# Reading a minibinder interface on phosphopantetheine adenylyltransferase

A leucine sits at the end of a helix in bacterial phosphopantetheine adenylyltransferase, offering a hydrophobic side chain between a glutamate and an aspartate. Together with two nearby tyrosines, these residues outline the site for an 80-residue minibinder.

Target sequence: MKTIAIYPGSFDPITLGHLSILNRAAALFDEVHLMVVHNPNKKVLFSIAERVSLCNKALLEVQAASNIIVDELSSGLLVDKAQELGAQAFIKGFRTSADIEYELPMAQVNRDLSCVETIFLPAEPGYGYVSSSLVKEVLALNGDVSGYVTPNVASALKEKLK

Starting binder: SPYEEGTVAAVRRRLPNGDIVDDLWIDGNLVLEGQDVESMRDPRIRATFVAALQDIFRRTPLSPAMRAQADEVIAAVRRQ

The two are predicted to dock like this:
Amino acid sequence: MKTIAIYPGSFDPITLGHLSILNRAAALFDEVHLMVVHNPNKKVLFSIAERVSLCNKALLEVQAASNIIVDELSSGLLVDKAQELGAQAFIKGFRTSADIEYELPMAQVNRDLSCVETIFLPAEPGYGYVSSSLVKEVLALNGDVSGYVTPNVASALKEKLK
Amino acid sequence: SPYEEGTVAAVRRRLPNGDIVDDLWIDGNLVLEGQDVESMRDPRIRATFVAALQDIFRRTPLSPAMRAQADEVIAAVRRQ
């Protein structure tokens, strides 16, 4: 039976921290969907189309596993999409027990609604603090974001914040 | 004020659930949000956080006054 996981997020933009989690998930499942999610209540820097494009470019740049599929959820519920795909799990990264405590209520709700489990993967120590927000703030301070994002993502950020 | 241009500060706040967190502000920008204070009692977690702060400060252009403030932020974390 094919095993399918979903790694959902805004990916605004995708970072090396995301790619690290994604790579480890891809070693555990037959297929992993990097799911770019629209949240109408969240202000984003890049459109969903731009984020999908940056995700595809980032995967090429890091020579990511061929079992990773970039996908999008522009409307509707994540649990319904997971059931349509026949997915067994959502992937979430965490750094501390506090991250798990924050995510646990939603993991329980998702299981109750869809029987899809949530699997927590610990962040690599060097990437635990790396987030899309950190990258945007360091760049806004004229800092060096190399090592946080791939080259195409860094270029897109610089162009968008020009 | 710790939120002003030309400053580097860790600002402590209490969450609604009672947890204590630190936010890192650099030059009026919120750079790291919600860094859990209780977990810093573990020296391994504290060392990882110090390394993260050092990396951020190395990558970010800081005036000499701001670098002194950044050094004090790191020193304060190490004293936990």

None of these binders has been made or assayed, so every structure and outcome is a computed prediction. Each design mutates the reference, the best binder so far, and is compared with it.

## The second helix and third strand

What follows from I56L, in the binder's second helix, where isoleucine rests against target Y129 and L134?

Prediction: A large loss, with no reliable placement on the target. Leucine is similarly hydrophobic but branches farther from the backbone, so shape probably matters here.

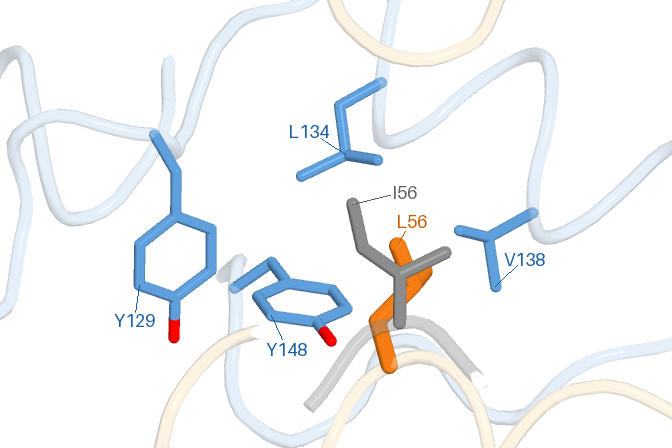
I56L beside Y129, L134, V138 and Y148, with the old side chain gray, the new one orange and target residues blue. The close-ups each come from a single predicted structure, whose polar contacts are dashed; a bond that most other predictions lack is treated as absent in the text.

Binder N29, on the third strand, touches target L141, while P61, in a loop, meets target N142. How does N29Y/P61L fare?

Prediction: The effect is strongly negative, and the binding arrangement becomes uncertain. Tyrosine's bulk or the loss of proline's rigidity could be responsible.

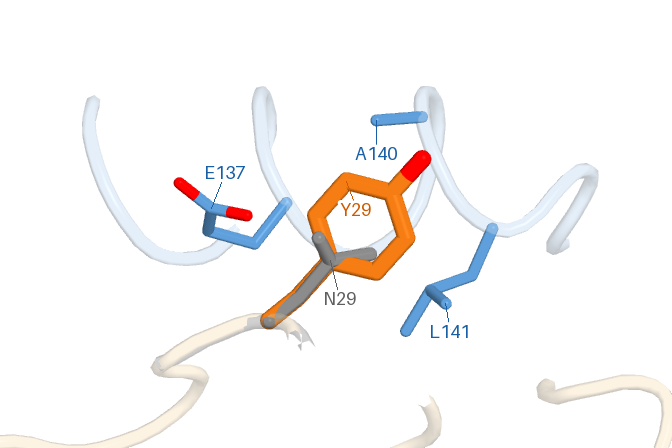
N29Y overlaid on the reference pose, near target E137, A140 and L141.

Binder L32, on the third strand, grazes target Y129 and L134. R59, on the second helix, forms a salt bridge with target D144, hydrogen-bonds to the backbone of D144 and S146, and lies against Y148. What does L32I/R59K do?

Prediction: The pair is highly deleterious, leaving no convincing complex. Lysine keeps the charge but lacks arginine's flat, hydrogen-bonding guanidinium group, a plausible cause, although L32I may contribute.

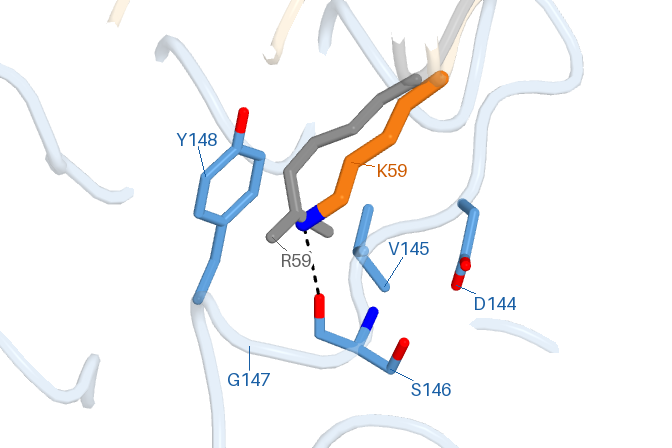
R59K beside target D144, S146 and Y148.

Binder A10, on the first strand, has no consistent target contact, while N29 leans on target L141. What happens with A10L/N29R?

Prediction: A large gain, and this design becomes the reference, with both mutations carried forward. R29 forms a salt bridge with target E137 and contacts A140 and L141, while L10 still has no steady partner. Arginine's long stem and charged tip appear to suit this mixed surface, though neither mutation is tried alone.

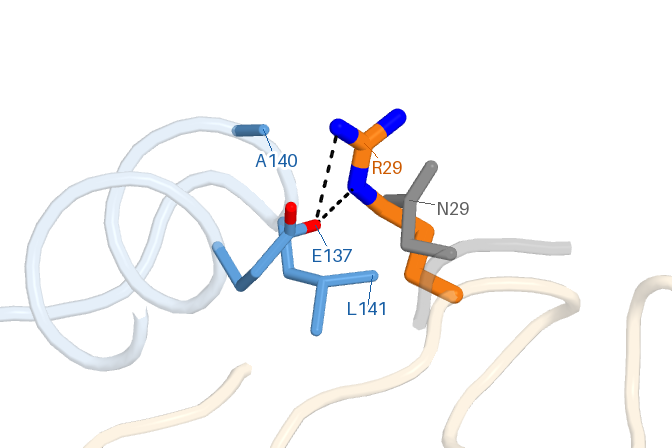
N29R beside target E137, A140 and L141.

## The end of the second helix

Just past the helix, binder T60 sits against target L141. How does T60E compare?

Prediction: It is strongly deleterious, and no dependable pose emerges. A carboxylate may be poorly suited to lie beside a leucine, with the target's acidic E137 nearby.

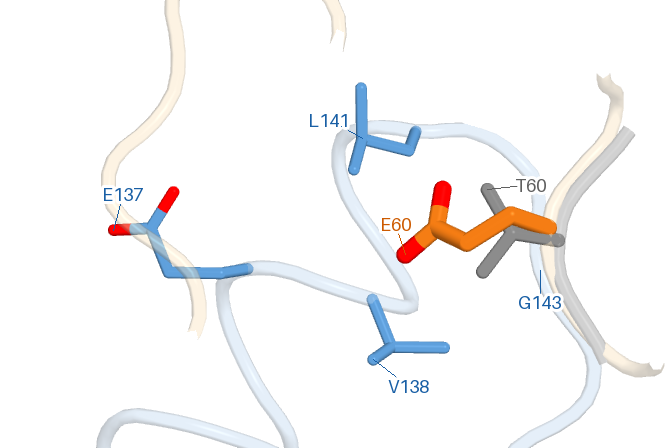
T60E overlaid on the reference pose, near target E137, V138 and L141.

Binder D55 hydrogen-bonds from the helix to target Y129 and Y148, and also presses against Y129. What is the effect of D55S?

Prediction: A large loss, with the binder's position unresolved. Serine is shorter and uncharged, so it probably cannot replace aspartate as a partner for tyrosine hydroxyls.

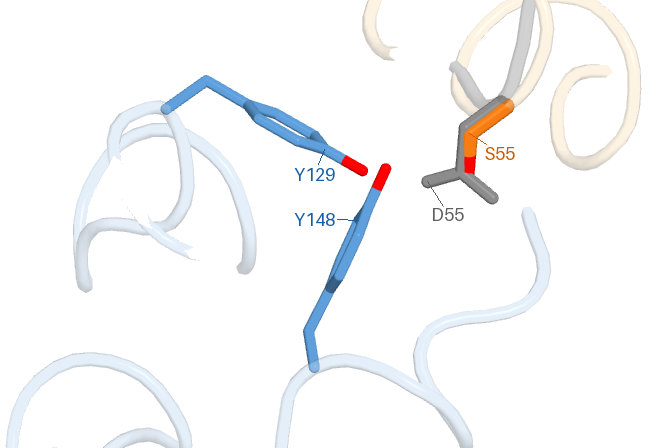
D55S overlaid on the reference pose, near target Y129 and Y148.

## The strands facing target L141

Binder I26, on the second strand, touches target L141, as does R29, which also pairs with target E137. Where does I26V/R29Y rank?

Prediction: The effect is strongly negative. Both positions still reach L141, and Y29 keeps the A140 contact, but the salt bridge is gone. That may explain the loss, though the smaller valine could share responsibility.

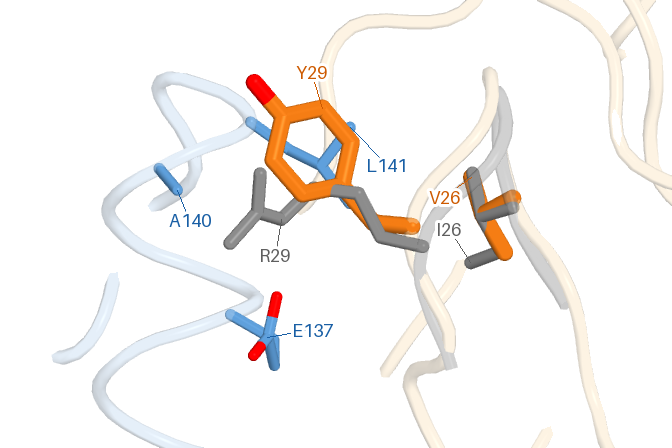
I26V/R29Y beside target E137, A140 and L141.

What about I26L/L30A, which changes the same isoleucine and a third-strand leucine that only brushes target E137?

Prediction: A large loss. L26 still meets target L141, A30 remains marginal, and binder V31 gains contact with E137. These contacts do not explain the decline.

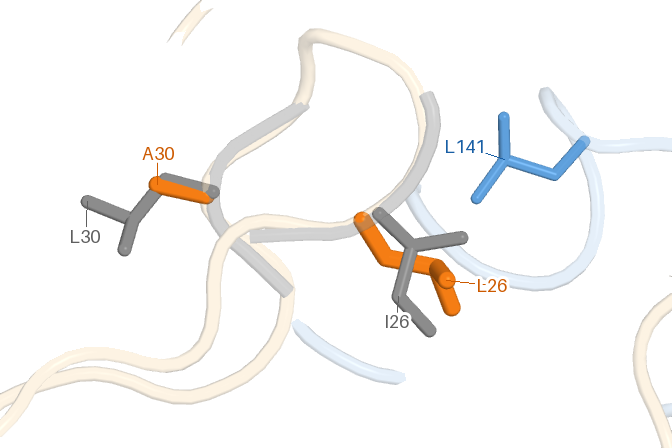
I26L/L30A shown with target L141.

## The helix and loop along target L134 to Y148

Returning to binder I56 and its target neighbors Y129 and L134, what does I56T bring?

Prediction: It is highly deleterious, with no trustworthy placement. Threonine preserves the early branch but is smaller and polar. Together with I56L, this suggests that both shape and hydrophobic bulk matter.

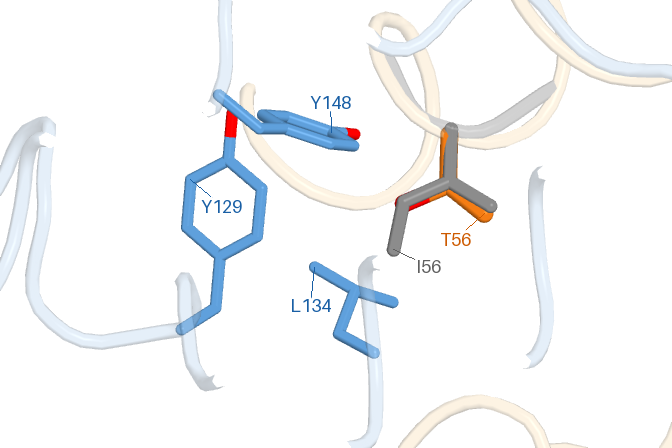
I56T overlaid on the reference pose, near target Y129, L134 and Y148.

T60Y puts an aromatic ring where the binder's loop threonine meets target L141. How does the design respond?

Prediction: With a large loss and no well-defined complex. Glutamate and tyrosine differ in chemistry but both exceed threonine in size, so space may be limited.

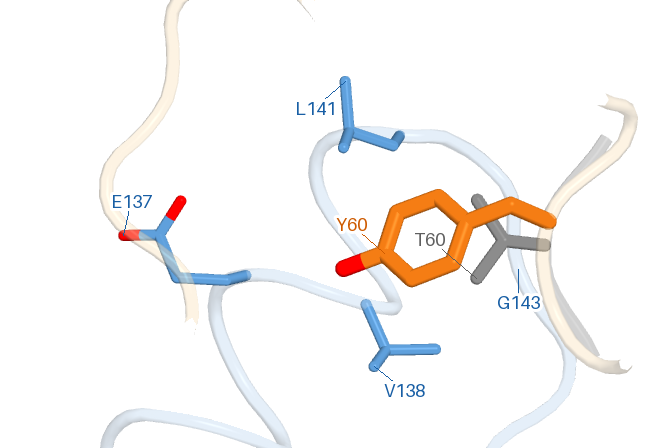
T60Y beside target E137, V138, L141 and G143.

Binder R29 and R59 pair with target E137 and D144, respectively. What comes of R29E/R59M?

Prediction: The effect is strongly negative, and the binder cannot be placed reliably. Glutamate likely repels E137, and methionine cannot form a salt bridge, but their separate costs are unknown.

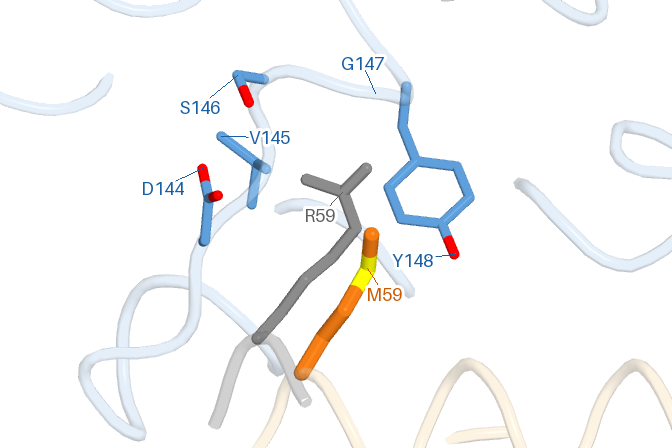
R59M beside target D144, S146 and Y148.

## Around target R95 and the tyrosines

Binder E33 lies in a loop that only skims target R95. Does E33N change anything?

Prediction: A large loss, leaving the pose in doubt. So faint a contact hardly explains this, although longer-range attraction to R95 might play a part.

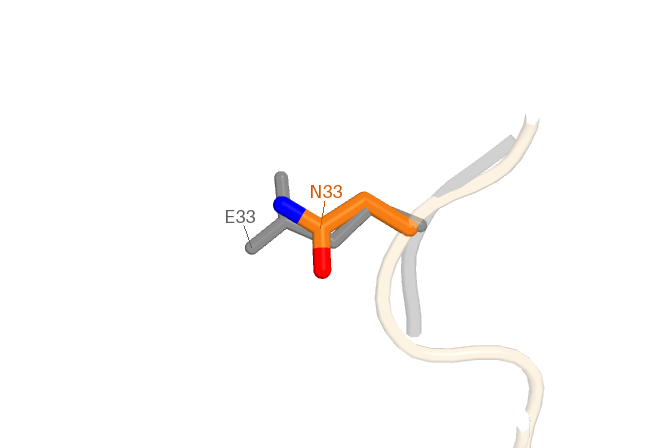
E33N overlaid on the reference pose, with no target residue close enough to draw.

Binder I26 contacts target L141, while loop residue Q35 scarcely reaches target R95. What results from I26F/Q35R?

Prediction: The pair is strongly deleterious. F26 retains the L141 contact, and R35 stays at the fringe of R95. Ring bulk or like-charge repulsion is possible, but the contacts establish neither.

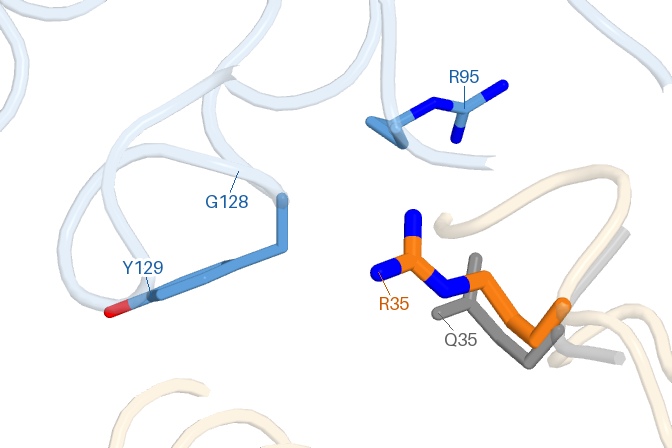
Q35R beside target R95, G128 and Y129.

On the second helix, binder A52 sets its methyl group against target Y129. How does A52I fare?

Prediction: A loss, though milder than the preceding ones. I52 still touches Y129, but binder D55 no longer rests against that ring. The larger side chain may disturb the local fit.

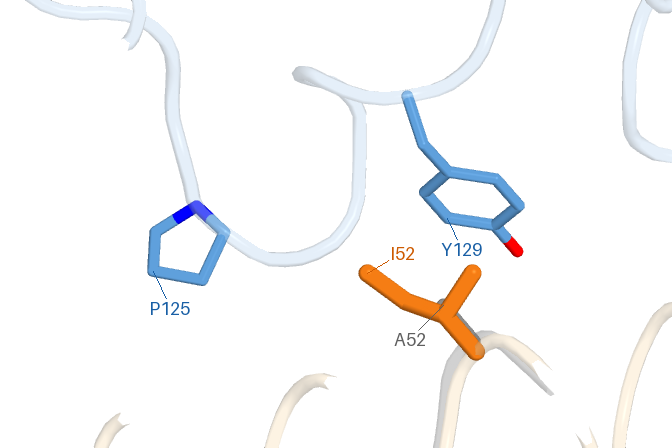
A52I beside target P125 and Y129.

One helical turn earlier, binder T48 lies against target P125. What does T48E do?

Prediction: The effect is positive, and T48E joins the reference. E48 only grazes target R95, P125 and Y129. Elsewhere, binder Q35 gains a hydrogen bond to R95 and contact with Y129, and V31 meets target E137. Binder D27 loses its contact with target L141, and D55 loses its hydrogen bond and packing with Y129. The benefit may come from this rearrangement, perhaps helped by negative charge near R95.

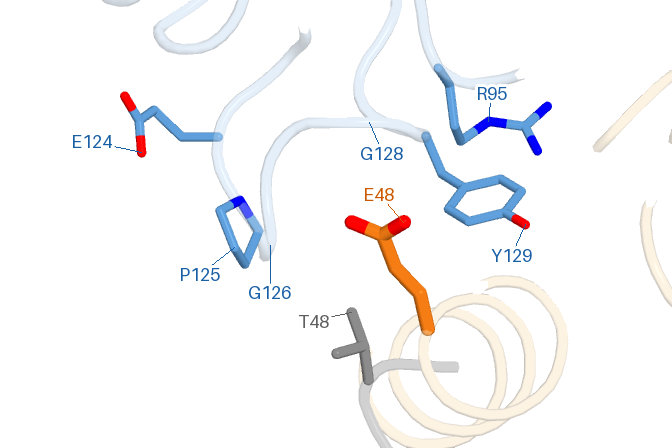
T48E beside target R95, P125 and Y129.

Binder D55 now hydrogen-bonds only to target Y148. What follows from D55V?

Prediction: A large loss, with no credible docking arrangement. Valine's side chain cannot hydrogen-bond, and together with D55S this points to a need for a carboxylate that reaches Y148.

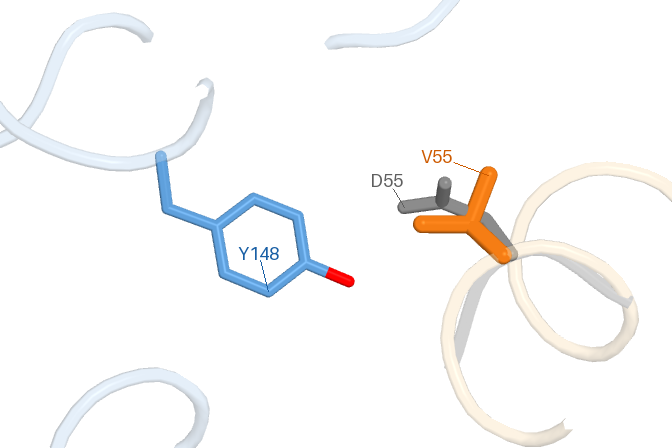
D55V overlaid on the reference pose, near target Y148.

## The whole interface

The best design in the series is A10L/N29R/T48E, with a confidently modelled interface and a large predicted gain over the start.

Final binder: SPYEEGTVALVRRRLPNGDIVDDLWIDGRLVLEGQDVESMRDPRIRAEFVAALQDIFRRTPLSPAMRAQADEVIAAVRRQ

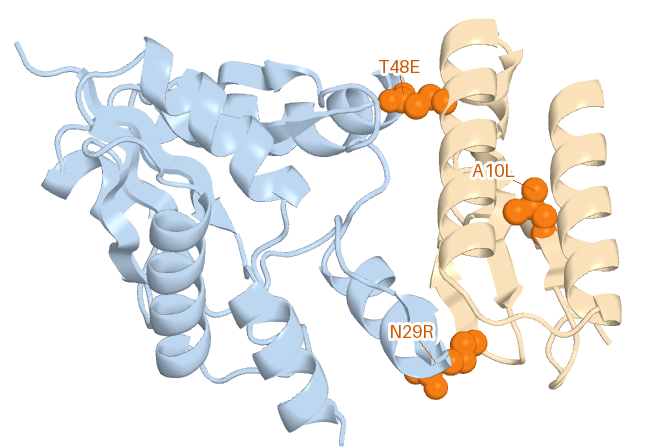
The final complex, with the target pale blue, the binder pale orange and the A10L/N29R/T48E side chains as orange spheres.

The predictions favor arginines at binder positions 29 and 59, facing target E137 and D144, and aspartate at 55, facing target Y148. They also favor glutamates at binder positions 33 and 48, near target R95, although neither makes a firm contact. Support for the arginines is less direct, since it comes from paired mutations.

Between these polar sites, the preferred binder side chains appear closely fitted: alanine at 52 against target Y129, isoleucine at 56 against L134, and threonine at 60 and probably isoleucine at 26 against L141. The predictions argue against adding bulk at 52 or 60, removing the charge at 33 or 55, and assuming that a similar side chain, such as leucine at 56, will fit equally well.